User: The target is a NIPSNAP domain-containing protein from Pseudomonadota.

Target sequence: MNHYLIELYTPNAVWQALPIQERQQYLADVGAAMGGLSNLGVELLTLTEIDTAVDQSSHHRFMGIWRFPNQQARDALLTGIQASGWYDYFDHVNAAGTEGDFQQHLDALAKF

Starting binder: SAKKRRENVLAMQVTLYHAAMVEAKEAGDPDAKEDATRNVLKVLAKLRYSVKDFEKEIRKADKEVFEAFKKLAKKILQ

In silico complex, binder last:
Amino acid sequence: MNHYLIELYTPNAVWQALPIQERQQYLADVGAAMGGLSNLGVELLTLTEIDTAVDQSSHHRFMGIWRFPNQQARDALLTGIQASGWYDYFDHVNAAGTEGDFQQHLDALAKF
Amino acid sequence: SAKKRRENVLAMQVTLYHAAMVEAKEAGDPDAKEDATRNVLKVLAKLRYSVKDFEKEIRKADKEVFEAFKKLAKKILQ
Repeated sequence: MNHYLIELYTPNAVWQALPIQERQQYLADVGAAMGGLSNLGVELLTLTEIDTAVDQSSHHRFMGIWRFPNQQARDALLTGIQASGWYDYFDHVNAAGTEGDFQQHLDALAKF
Repeated sequence: SAKKRRENVLAMQVTLYHAAMVEAKEAGDPDAKEDATRNVLKVLAKLRYSVKDFEKEIRKADKEVFEAFKKLAKKILQ
């Protein structure tokens, strides 16, 4: 069963206090460490800046969307992100879910 | 510090390859298991100097991953 993760994040003051070279090195290292994600069947659907002109837009500046073949792959990415120290530098929120069904979704909303 | 950041990213890398190793073992895929194991060992060799700092960070993140890492690190750093 597919699992999905939506990430929204914004560089914080700690990140912005780092010299540019250190920011670039950390991001390069994180990118290289993500090379193992294909072994888990992890799909990166997108990494992008958020279009803030959209109505009801998030106050965050960046977005990532991921798809996983199972919960274990999703949990491994989440654990890896935490291990990387990412949250020291980025204010970040996660939304995780699974494969949806339109009618079941409407029923769940009606019952909420 | 720059050293801590590098160690944290290596911790991420071990976490991901270790998860791949476990998944391949559960799927009964010996070629994928061997590949993932080889990558874990390569990263652990890079971490030899900083194993204590890495163990601390992994313990915070996920106890199950931490125990698996400890077992693997012990084999490599003997």

Reply: All structures and binding effects discussed here are computed predictions, not measurements.

User: What does N8V do to the binder?

Reply: It is predicted to diminish binding. N8, on the binder's first helix, rests against target S84, and with valine the complex cannot be modelled reliably. A branched, nonpolar side chain may suit that serine less well. The starting binder remains the working design.

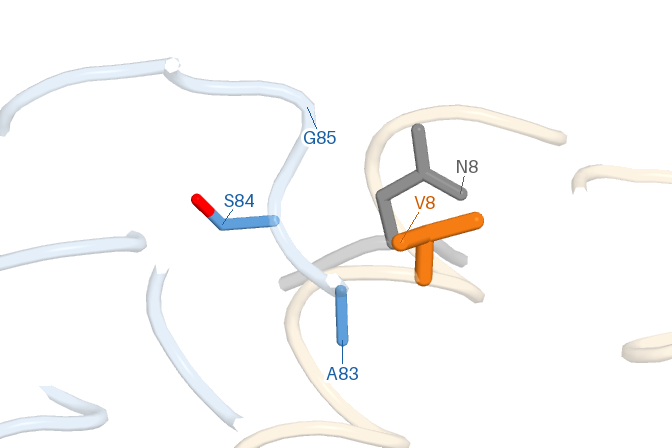
N8V near target A83, S84 and G85, with the old side chain gray, the new one orange and target residues blue. Each close-up shows one of several predicted models, with close polar atoms joined by dashes; the text counts only contacts that most of the models share.

User: How about R5V?

Reply: Computed binding goes down. R5 lies against target L18, Y26 and Y89, forms a salt bridge with E22 and hydrogen-bonds to Y89. The candidate's placement is uncertain, but valine has neither the reach nor the charge for that role.

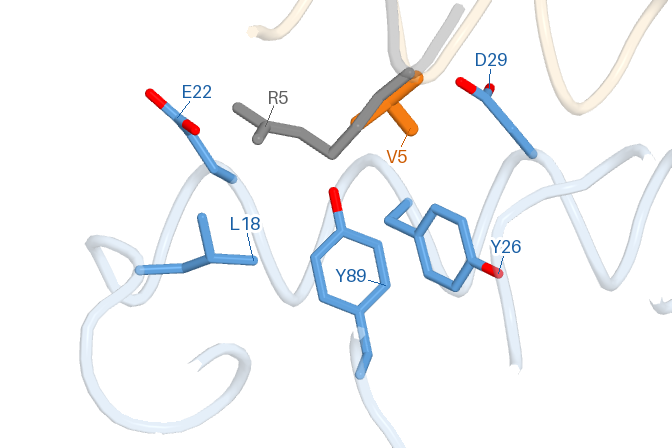
R5V beside target L18, E22, Y26 and Y89.

User: What if N8I, M12F and A20L come together?

Reply: They are predicted to diminish binding. N8 touches target S84, M12 nestles among V30, A33, M34, G80 and S84, and A20 meets N39 and L40. Bulkier replacements could crowd these spots, though no dependable arrangement emerges and no single substitution can be blamed.

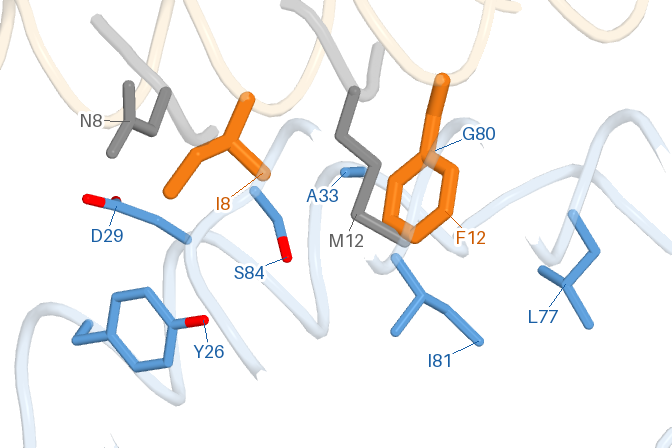
M12F and N8I near target A33, G80 and S84.

User: And L16S?

Reply: Computed binding drops. L16 makes a hydrophobic contact with target L37, which a short, polar serine probably cannot replace. The new contacts are unresolved.

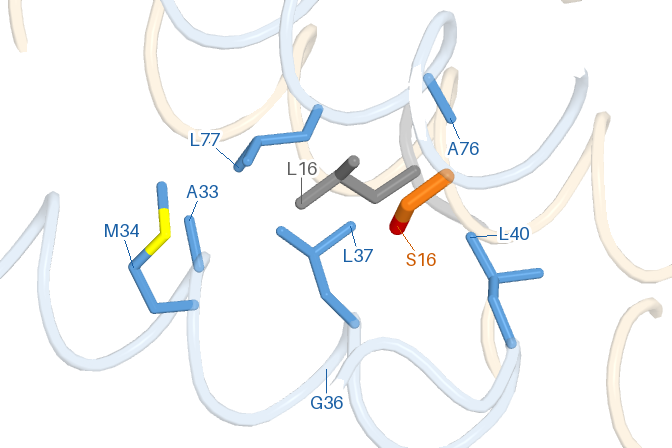
L16S near target L37, L40 and A76.

User: What about N8D, T15R and Y17H?

Reply: This candidate is expected to diminish binding. The original residues meet target S84, T79 with G80, and G36, respectively. Arginine may be too large for threonine's place, but without a trustworthy structure, any of the substitutions could be responsible.

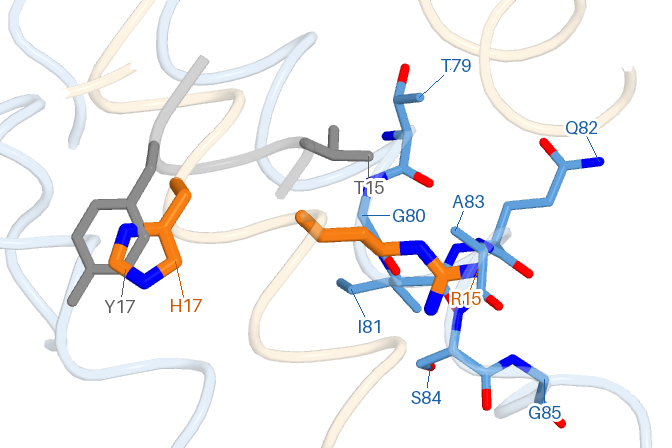
T15R and Y17H laid onto the earlier design's pose, with target T79, G80 and S84.

User: How does E23Q fare?

Reply: It is predicted to boost binding and joins the working design. E23 hydrogen-bonds to target N70, whereas Q23 leans on target L40. Glutamine is similar in size but uncharged, which plausibly makes it a better neighbor for leucine.

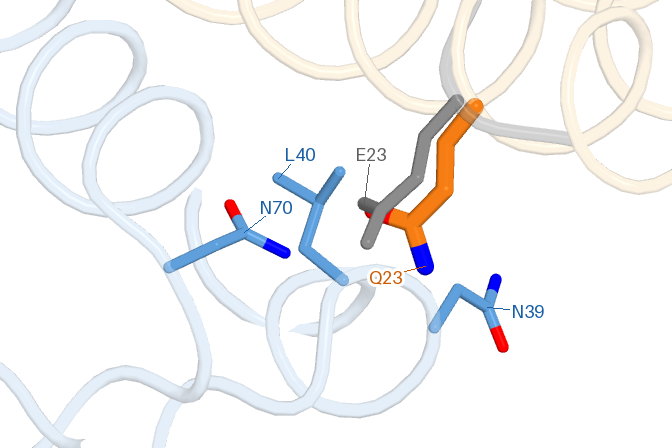
E23Q with target N39, L40 and N70.

User: What happens with V9H, M12F and L16F?

Reply: Computed binding goes down sharply. V9 sits against target Y26, D29 and V30, M12 lies between the target helices bearing A33 and G80, and L16 meets L37. Rigid rings may fit this surface poorly, although their positions and separate effects are unknown.

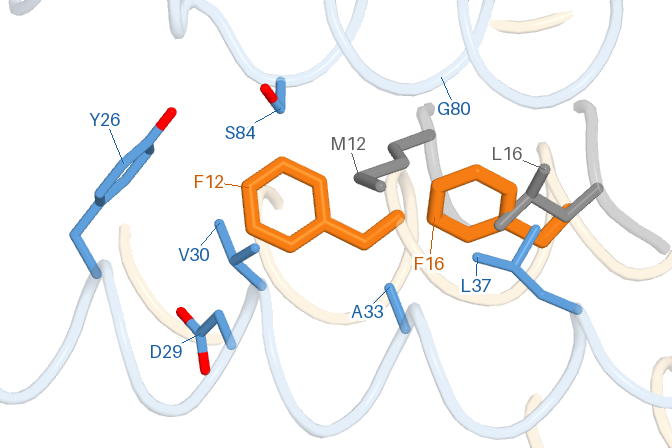
M12F and L16F near target V30, A33, L37 and G80.

User: And R5W with N8T and Q13M?

Reply: Together they are predicted to diminish binding, and the binder's placement becomes unclear. Beforehand, R5 pairs with target E22, N8 touches S84 and Q13 touches A33. Tryptophan cannot form the salt bridge, a possible cost, but the other substitutions may also matter.

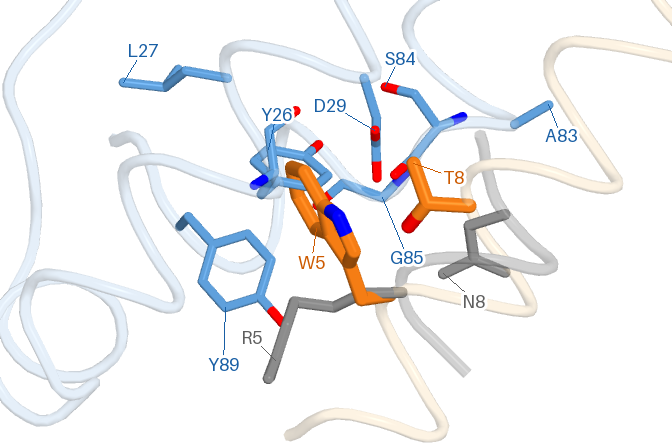
R5W and N8T laid onto the earlier design's pose, near target Y26, S84 and Y89.

User: What does V43I do?

Reply: It lowers computed binding, so the working design keeps valine. Neither side chain at this second-helix position holds a consistent contact with the target, so the contacts don't explain the result.

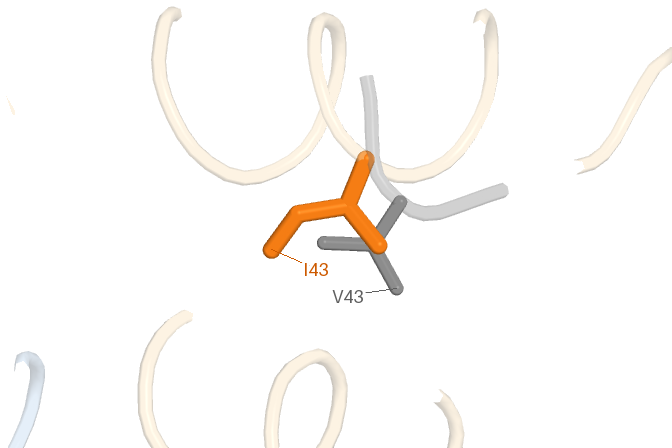
V43I, with no target residue close enough to draw.

User: What about R5Y?

Reply: Predicted binding falls steeply. Arginine offers a long hydrocarbon stem to target L18, Y26 and Y89, and a positive tip to E22. Tyrosine yields no reliable complex. Taken with R5V, this suggests that neither a small hydrophobe nor an aromatic ring replaces that combination.

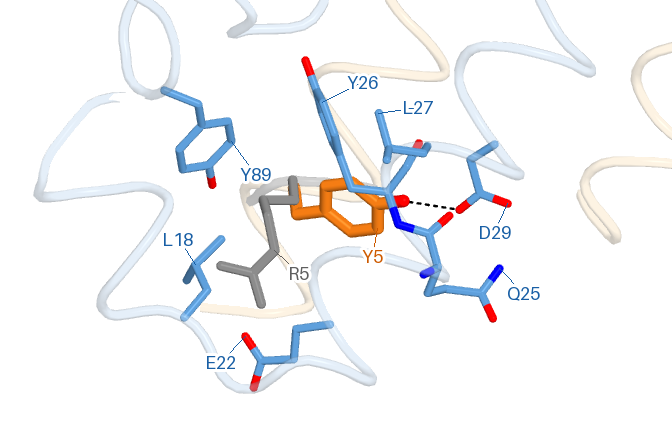
R5Y among target L18, E22, Y26 and Y89.

User: And A19W?

Reply: It is predicted to diminish binding greatly. The methyl group of A19 sits against target L40. Where tryptophan would settle is uncertain, but there is probably too little room for it.

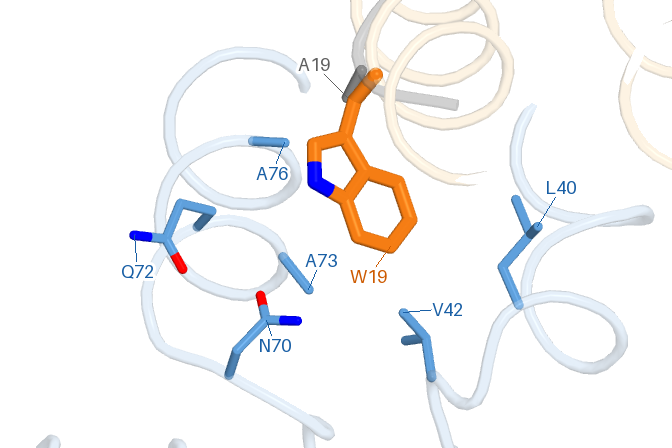
A19W near target L40, V42, A73 and A76.

User: How do V9K, A11F and T15F fare?

Reply: Computed binding goes far down. V9 contacts target Y26, D29 and V30, A11 only grazes A83, and T15 rests on T79 and G80. All the replacements are larger and might push the helices apart, though no credible structure confirms this or singles one out.

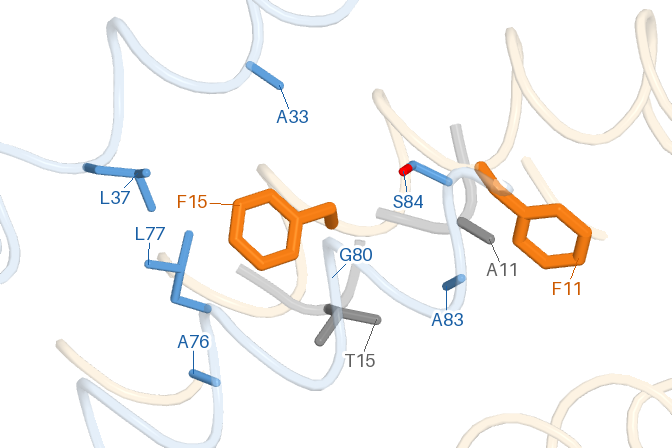
T15F and A11F near target A76, G80 and A83.

User: What about K33Q, V43I and L47A?

Reply: This candidate is predicted to boost binding greatly and becomes the working design, retaining Q23. None of these second-helix positions has a steady target contact beforehand. Now I43 lies against target A32 and G35, A47 brushes D29 and A32, and Q33 still has no lasting contact. On the first helix, R5 gains a hydrogen bond to target Y89, R6 a salt bridge with D29, and A20 a contact with target N39.

Since V43I alone lowers computed binding, context matters. Trimming L47 may let the second helix approach the target, but the credit belongs to the set.

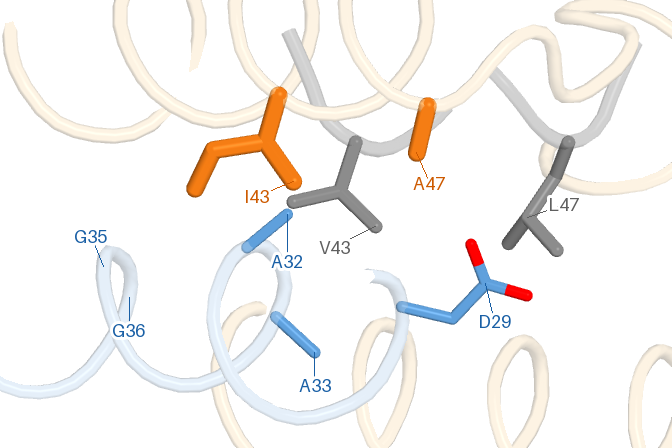
V43I and L47A near target D29, A32 and G35, with the old binder laid onto the new pose.

User: What do R5H, V9D and A47N do?

Reply: Computed binding plunges, with no convincing fit to the target. Histidine likely forfeits R5's salt bridge to target E22, aspartate would replace V9's nonpolar contact with a negative charge near target D29, and asparagine adds bulk where A47 skims D29 and A32. Their shares cannot be separated.

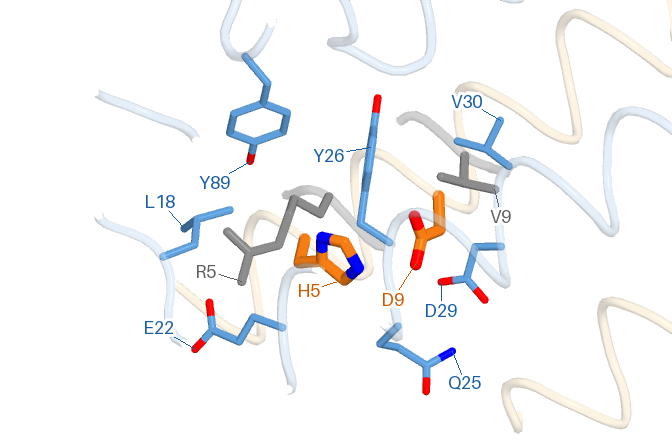
R5H and V9D near target E22, Y26, D29 and Y89.

User: And K71R?

Reply: Predicted binding is essentially unchanged, and the working design keeps lysine. This fourth-helix position stays positive and has no persistent target contact either way.

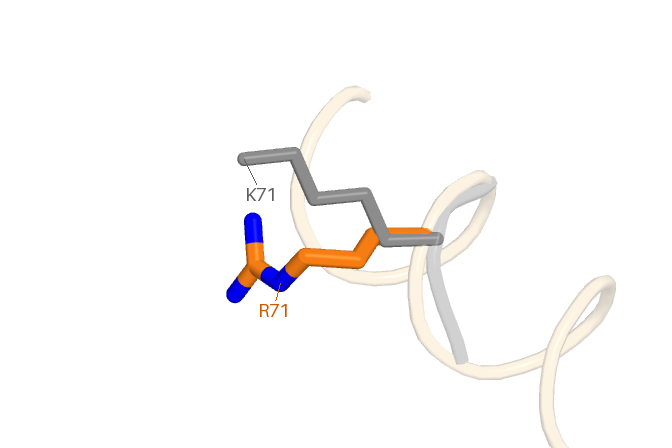
K71R, with no target residue near enough to show.

User: How about A36Q?

Reply: It is predicted to diminish binding. Both alanine and glutamine touch target N39 from the second helix, but other contacts disappear: binder L16 with target A76, binder A20 with target N39, and the hydrogen bond between binder N39 and target N39. The longer side chain may wedge the surfaces apart.

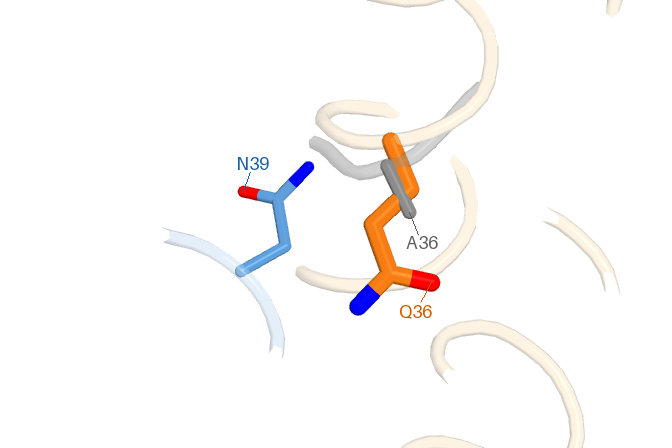
A36Q beside target N39.

User: Which design ranks best overall?

Reply: The one carrying E23Q, K33Q, V43I and L47A. Its computed binding is far better than the starting binder's, and its interface is confidently predicted.

Final sequence: SAKKRRENVLAMQVTLYHAAMVQAKEAGDPDAQEDATRNVLKILAKARYSVKDFEKEIRKADKEVFEAFKKLAKKILQ

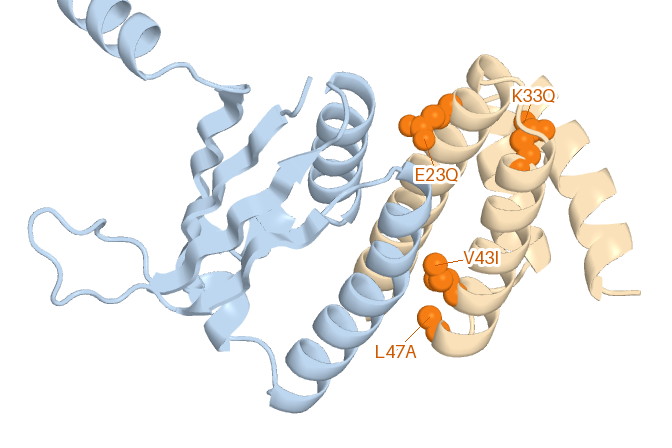
The whole final complex, with the target pale blue, the binder pale orange and side chains that differ from the start as orange spheres.

User: What does this target want from a binder?

Reply: The predictions favor a first helix that carries most of the interface. At one end, R5 reaches target E22, Y26 and Y89, while R6 pairs with D29. Along the middle, nonpolar V9, M12 and L16 cover target V30, A33, L37 and G80, flanked by polar N8, Q13 and T15. Small A19 and A20 fit against target L40, and neutral Q23, in the final design, hydrogen-bonds to the backbone of target N39.

On the second helix, they favor small A36 beside target N39, binder N39 hydrogen-bonding to target N39 and the G35 backbone, and I43 against target A32 and G35 when accompanied by Q33 and A47.

They argue against replacing R5, putting valine at position 8 or serine at 16, and adding bulk at 19 or 36. Rings or charges at position 9 and large side chains at 12, 15 and 16 also look unfavorable, though that evidence comes only from combined substitutions.